Designing a minibinder for a bacterial HTH arsR-type domain-containing protein

The target is an HTH arsR-type domain-containing protein from bacteria.

Target sequence: MVNEPLMCCEENCVHCEAVKQVGCRMPDEQTARLTSDFFKAFADKTRVRILSALAIHELCVCDIADLLGMTQSAISHQLSFLKQARLVVGRKEGKTVYYTLCDGHIRTILRQGIEHVQEETTGDV

Starting minibinder sequence: PTAYEMKQMLKVALERAKAVTRKADAYALHSELLDYHLRLFDMHDEGASEDLEEAFDIVMDAYDYVEDVINQ

In silico complex, binder last:
């Protein structure tokens, strides 16, 4: 009983140093929240299809609606959300607004996700 | 909740958005608005209604108020 070590990190265990090292590099609460919100915007089949189309070429609402077989109203609602989530931007040209991905990070994340789910179907083909 | 209930919840969120003054609070409310906005899509898949379209309009109005604080 005497000299039995306390259940704490003061005895220089590997767990103690690993946790300290990780803790210094963790994102703060706000960054974690904003990053969570960012990924929630990808978690929908329709939004993945919209983003995949915009990764190939800029498109207006009419183009996207035609491509996906959906109403312009439904696509417009999705684009409004994607703008608020900072995944897409609109550029006005005359009477038409053309949408693109916000930046190259969006394209990279989308590509990596698609590649990950396709790995078993594309094995040694 | 029903489309009417969501509309009422978003009216409350809009009033909170009009009252927000601190950036930290505006960022938190923006996250809440994104969650409400996502729930509207789930409900829209179940069927459109006038209350649901009004709810979409209300959330867009609320974004404008919180973004004004964020961009100050």
């Amino acid at each position: 009983m005497v000299n039995e070590p306390l259940m704490c990190c003061e005895e220089n265990c590997v767990h103690c140093e690993a946790v300290k090292q990780v803790g210094c590099r963790m994102p703060d609460e706000q960054t974690a929240r904003l990053t969570s919100d960012f990924f929630k915007a990808f978690a929908d089949k329709t939004r993945v299809r919209i983003l995949s189309a915009l990764a190939i070429h800029e498109l207006c609402v009419c183009d996207i609606a035609d491509l996906l077989g959906m109403t312009q109203s439904a696509i417009s609602h999705q684009l409004s959300f994607l703008k608020q989530a900072r995944l897409v931007v609109g550029r006005k040209e005359g009477k038409t607004v053309y949408y693109t991905l916000c930046d190259g990070h969006i394209r990279t994340i989308l590509r990596q996700g698609i590649e990950h789910v396709q790995e078993e179907t594309t094995g040694d083909v | 909740p029903t489309a009417y209930e969501m509309k009422q919840m978003l009216k409350v969120a809009l009033e909170r958005a009009k009252a927000v003054t601190r950036k930290a609070d505006a960022y938190a409310l923006h996250s809440e608005l994104l969650d409400y906005h996502l729930r509207l899509f789930d409900m829209h898949d179940e069927g459109a209604s006038e209350d649901l379209e009004e709810a979409f309009d209300i959330v867009m109005d609320a974004y404008d108020y919180v973004e004004d604080v964020i961009n100050q």

Every structure and outcome described here is a model's prediction, and none comes from an experiment.

Judge the variant carrying V59Q and M60E against the starting design: does binding to the target drop?

Prediction: No, it climbs. Both mutations sit in the binder's third helix. Val59 has no steady partner, whereas Gln59 hydrogen-bonds to target Gln84, which gives up its bonds to binder His30 and Glu67. Met60 rests against target Ser80, and Glu60 hydrogen-bonds to it instead. Polar side chains plausibly suit this polar patch, though neither mutation can be credited alone. This design becomes the current lead.

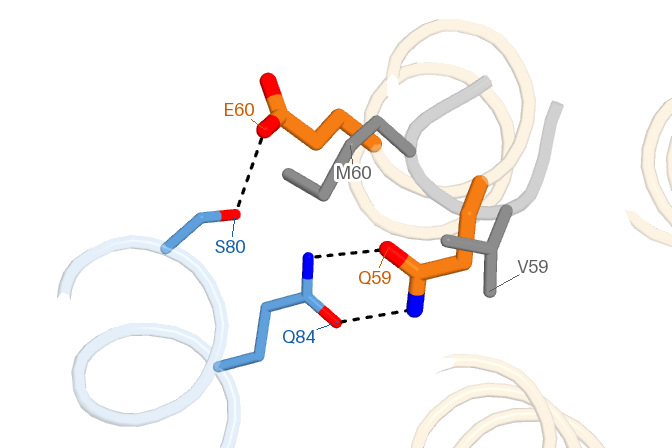
V59Q and M60E beside target Ser80 and Gln84, with old side chains in gray, new ones in orange and target residues in blue. These views use one predicted model apiece and draw its polar contacts as dashes; a bond that most other predictions lack is treated as absent in the text.

Assess the H37A variant: is it likely to gain or lose affinity for the target?

Prediction: Likely to gain affinity. In the binder's second helix, Ala37 keeps the contact that histidine makes with target Phe81. Elsewhere, binder Glu53 and Glu60 gain hydrogen bonds to target Ser73 and His77 respectively, while binder Tyr27 loses touch with target Gln30 and Leu34. The smaller side chain may let the helices settle more comfortably around Phe81. H37A is carried forward.

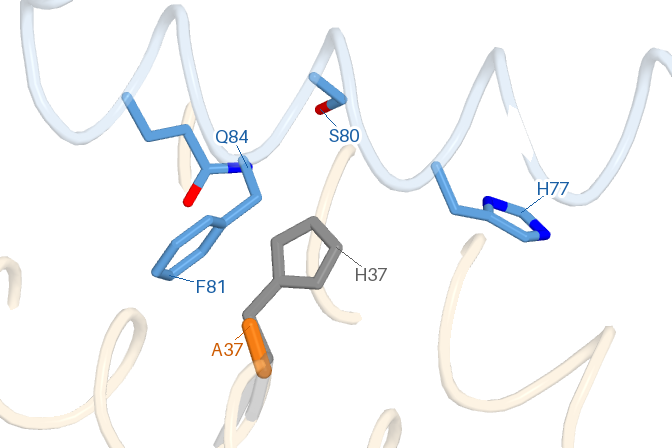
H37A with target His77, Ser80, Phe81 and Gln84.

Claim: the F41L variant is a better binder than the current lead. Agree or disagree?

Prediction: Agree, it binds better. Leucine at this second-helix position touches target His77, Gln78 and Phe81, just as phenylalanine does. The differences lie nearby: binder His44 now meets target Ala74 and His77, and binder Glu60 moves its hydrogen bond from target His77 to Ser80. A less bulky hydrophobic residue may allow a closer approach. F41L joins the current lead.

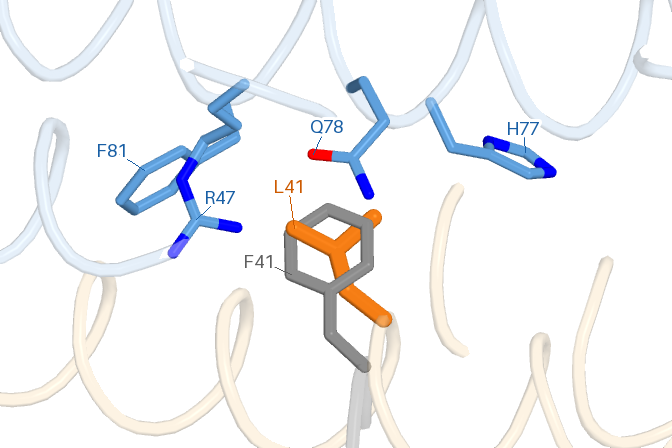
F41L among target Arg47, His77, Gln78 and Phe81.

Are L34M and Y63N together tolerated without loss of affinity?

Prediction: Yes, with affinity about unchanged. Binder Leu34, in the second helix, lies against target Asp37, Phe81, Gln84 and Ala85, and methionine retains Phe81 and Gln84. On the third helix, Asn63 touches target Gln84 as tyrosine does. The remaining contacts appear sufficient, but with no gain the current lead stays as it is.

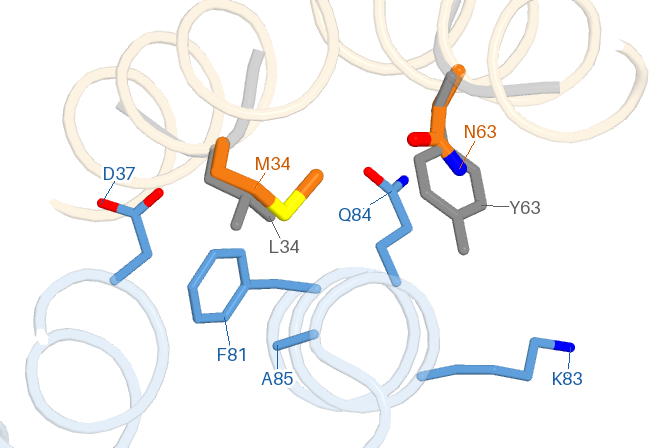
L34M and Y63N with target Asp37, Phe81, Lys83, Gln84 and Ala85.

Does binding survive Y63N alone intact?

Prediction: Yes, intact. With binder Leu34 left in place, the small amide of Asn63 again stands in for tyrosine against target Gln84. This suggests that the contact does not require an aromatic ring. The mutation is not kept.

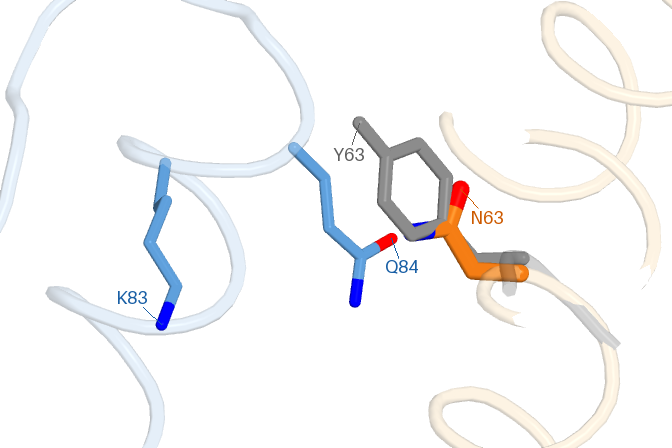
Y63N beside target Lys83 and Gln84.

Judge the variant with A24H, E53L and E67Q: does binding to the target drop?

Prediction: Yes, it drops. Glu53, in the binder's third helix, hydrogen-bonds to target His77, while leucine has no polar group for the job and only grazes Ser73 and His77. Binder positions 24 and 67 have no lasting target contact before or after. The lost bond is the likeliest cause, although the mutations are not tested separately. The current lead stands.

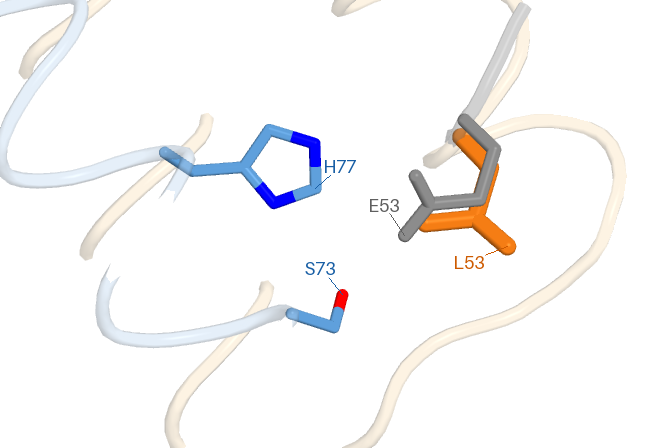
E53L near target Ser73 and His77.

Assess the variant with A24L and L38F: is it likely to gain or lose affinity?

Prediction: Likely to lose affinity, and by a large margin. Both mutations lie in the binder's second helix, where position 24 still has no steady partner. Leu38 nestles against target Lys40 and Phe81, but Phe38 keeps only Phe81. A rigid ring may fit poorly in a space that suits leucine, though a contribution from A24L cannot be excluded. Neither is adopted.

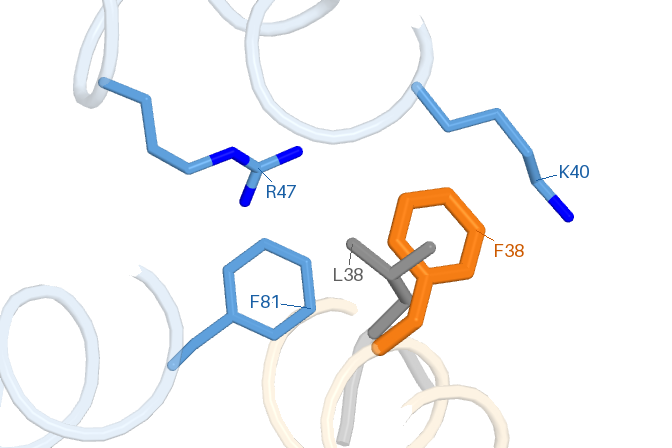
L38F with target Lys40, Arg47 and Phe81.

Claim: the Y27T variant binds better than the current lead. Agree or disagree?

Prediction: Disagree; it's about equal. Tyr27, early in the binder's second helix, leans on the target's Leu34. The shorter threonine merely brushes target Gln30, Arg33 and Leu34, so the ring's contact seems to contribute little. The current lead keeps Tyr27.

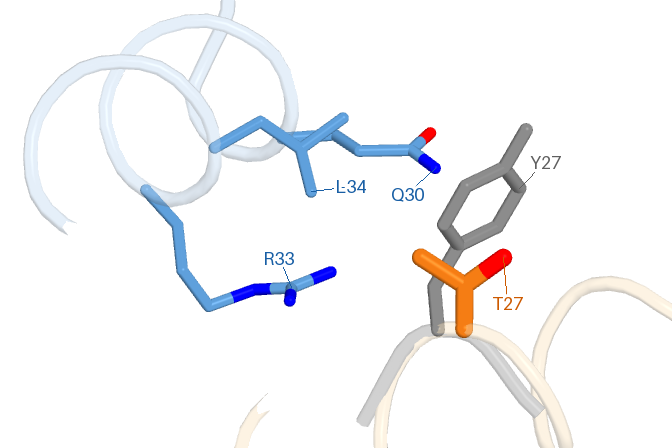
Y27T near target Gln30, Arg33 and Leu34.

Is the pairing of L34M and E67Q tolerated without loss of affinity?

Prediction: Yes, affinity is essentially the same. Binder Met34 holds on to target Phe81, Gln84 and Ala85 but not Asp37, and binder His30 loses a hydrogen bond to the backbone of target Gln84. Neither glutamate nor glutamine at binder position 67 engages the target steadily. These losses appear affordable, but the design does not replace the current lead.

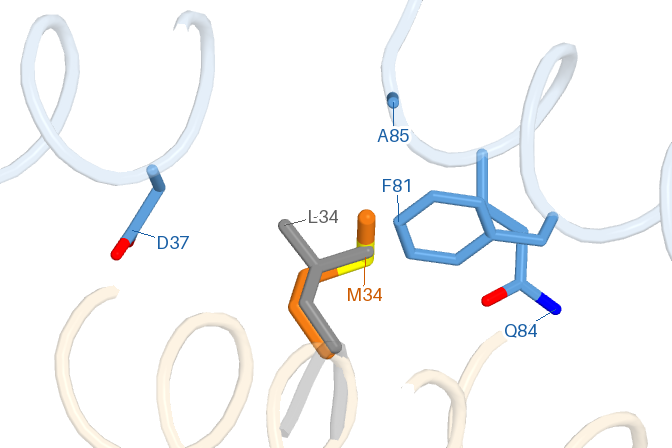
L34M among target Asp37, Phe81, Gln84 and Ala85.

Does binding come through Y27F intact?

Prediction: Yes, it does. Without its hydroxyl, the binder's ring no longer stays in contact with target Leu34. As with threonine, loosening this contact has no evident cost, which again points to a permissive position. The current lead is unchanged.

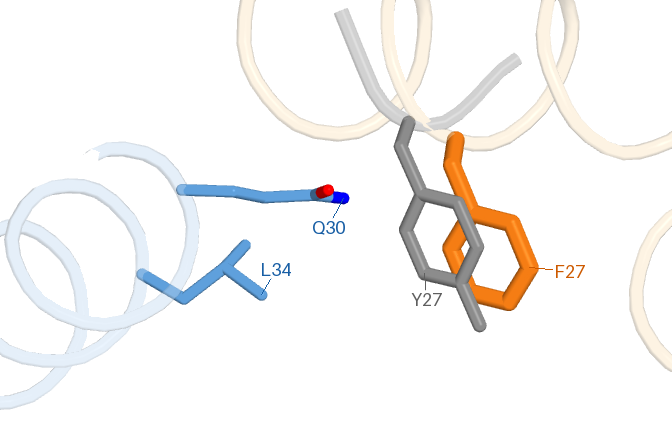
Y27F beside target Gln30 and Leu34.

Judge the D35A variant: does binding to the target drop?

Prediction: No, it holds steady. Asp35, in the binder's second helix, forms a salt bridge with target Lys40 but also sits near the negative charge of target Asp37. Alanine removes the attraction and the repulsion together, and the two may roughly cancel. Asp35 stays.

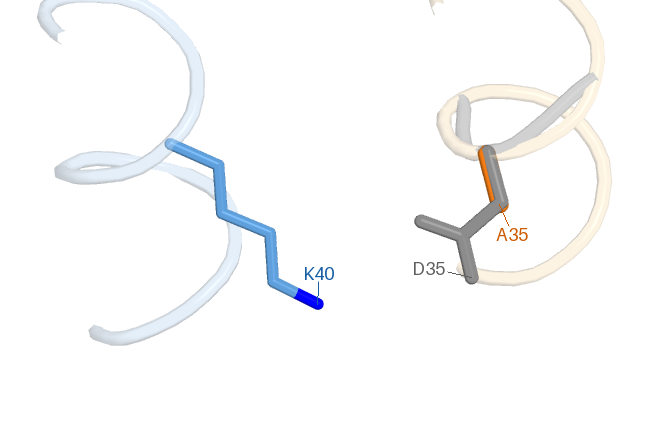
D35A next to target Lys40.

Assess the variant combining R22S, H30K and Y63F: is affinity likely to rise or fall?

Prediction: Likely to rise. Binder position 22, in a loop, has no steady target contact either way, and Phe63 lies against target Gln84 as tyrosine does. In the second helix, Lys30 gives up histidine's bond to the backbone of Gln84 and sits near target Arg86, a pairing of like charges that hardly explains a gain. However, binder Glu67 now forms a salt bridge with Arg86. That bridge may be the benefit, though no single mutation can claim it. All three enter the current lead.

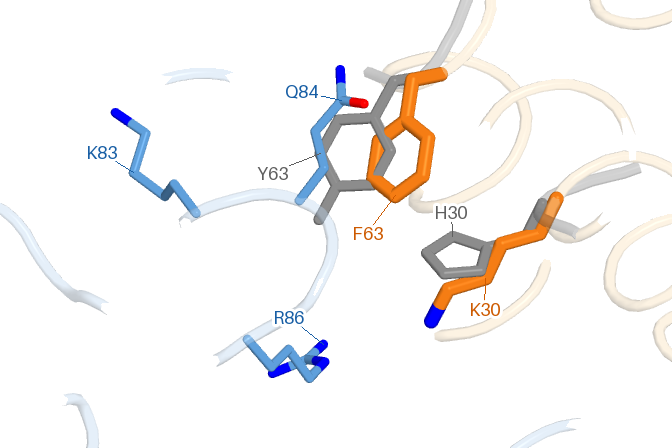
H30K and Y63F with target Lys83, Gln84 and Arg86.

Claim: adding L34M alone gives a better binder than the current lead. Agree or disagree?

Prediction: Disagree; the two are about equal. Binder Met34 keeps target Phe81 and trades Asp37 and Gln84 for Ala85, while binder Asp45 comes near the like-charged target Asp44. Flexible, hydrophobic methionine seems an adequate substitute for leucine and no more. Leucine is retained.

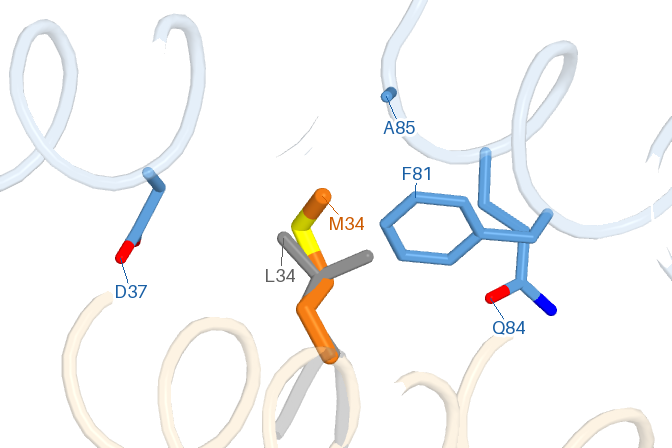
L34M with target Asp37, Phe81, Gln84 and Ala85.

Are V12A, L34M and D35N tolerated together without loss of affinity?

Prediction: Yes, with affinity much as before. Position 12, in the binder's first helix, makes no lasting target contact, and Met34 again meets target Phe81 and Ala85. Neutral Asn35 replaces the salt bridge to target Lys40 with a hydrogen bond and avoids the repulsion from target Asp37, plausibly another even trade. None of these is carried forward.

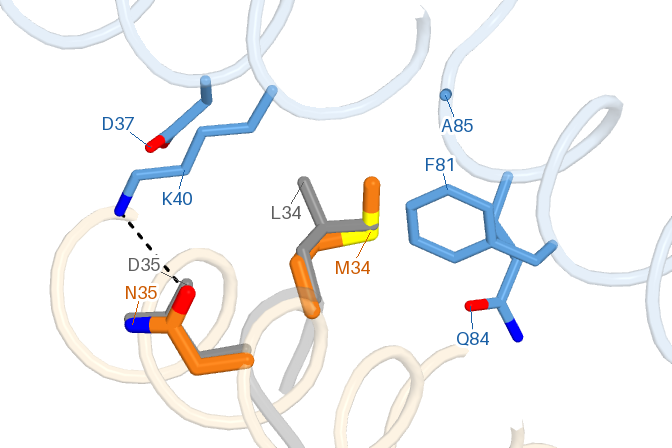
L34M and D35N among target Asp37, Lys40, Phe81, Gln84 and Ala85.

Does binding survive E60L intact?

Prediction: Yes, intact. Binder Glu60 hydrogen-bonds to target Ser80, whereas leucine only skims Ser80 and Gln84. The bond therefore looks dispensable here, which hints, without proving it, that Gln59 matters more in the earlier gain from V59Q and M60E. The current lead keeps Glu60.

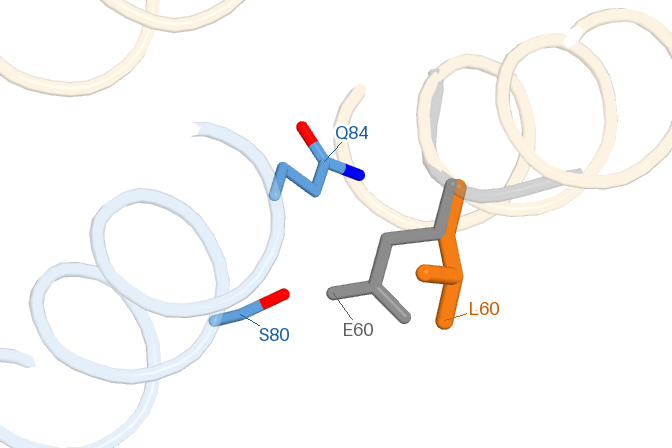
E60L beside target Ser80 and Gln84.

Judge the variant with L34I, A37M and E53S: does binding to the target drop?

Prediction: Yes, it drops. Binder Ile34 keeps target Asp37 and Phe81 but loses Gln84. Met37 reaches target Ser80 as well as Phe81, yet returns bulk to a site where alanine is predicted to outdo histidine. Ser53 lacks glutamate's reach, and the hydrogen bond to target His77 disappears. Any of these could contribute, and the design is set aside.

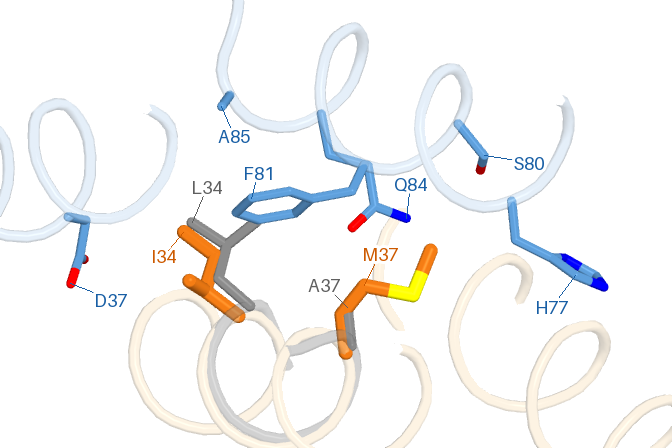
L34I and A37M with target Asp37, His77, Ser80, Phe81, Gln84 and Ala85.

The best design overall carries R22S, H30K, H37A, F41L, V59Q, M60E and Y63F, and it is predicted to bind far better than the starting design, with a confidently modelled interface.

Final sequence: PTAYEMKQMLKVALERAKAVTSKADAYALKSELLDYALRLLDMHDEGASEDLEEAFDIQEDAFDYVEDVINQ

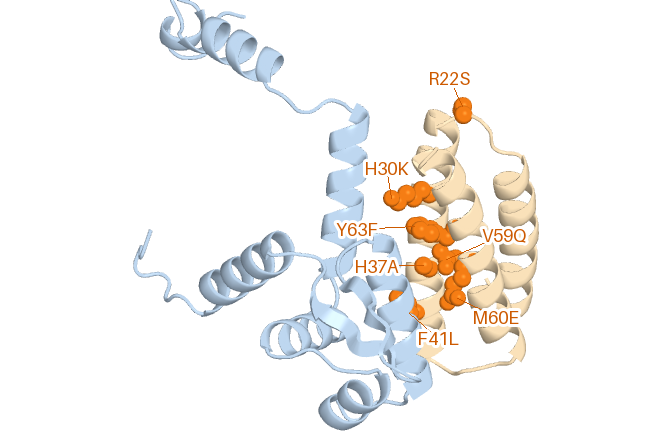
The whole final complex, with the target in pale blue, the binder in pale orange and the side chains that differ from the start as orange spheres.

So what does this target want from a binder? The predictions favor compact hydrophobic side chains around target Phe81: leucine or methionine at binder position 34, alanine at 37, and leucine at 38 and 41. Beside this core, binder His44 and Phe56 rest against target His77.

Around the core, they favor polar partners. Binder Glu53 bonds to target His77, Gln59 to target Gln84 and Ser31 to target Asp37, while Glu67 pairs with target Arg86, although none of these bonds is tested in isolation. Binder positions 27, 35, 60 and 63 look more forgiving.

The predictions argue against a return to histidine at binder position 37 or phenylalanine at 41. With less certainty, since other mutations come along with them, they also argue against phenylalanine at 38 and against replacing Glu53 with a side chain that loses the bond to target His77.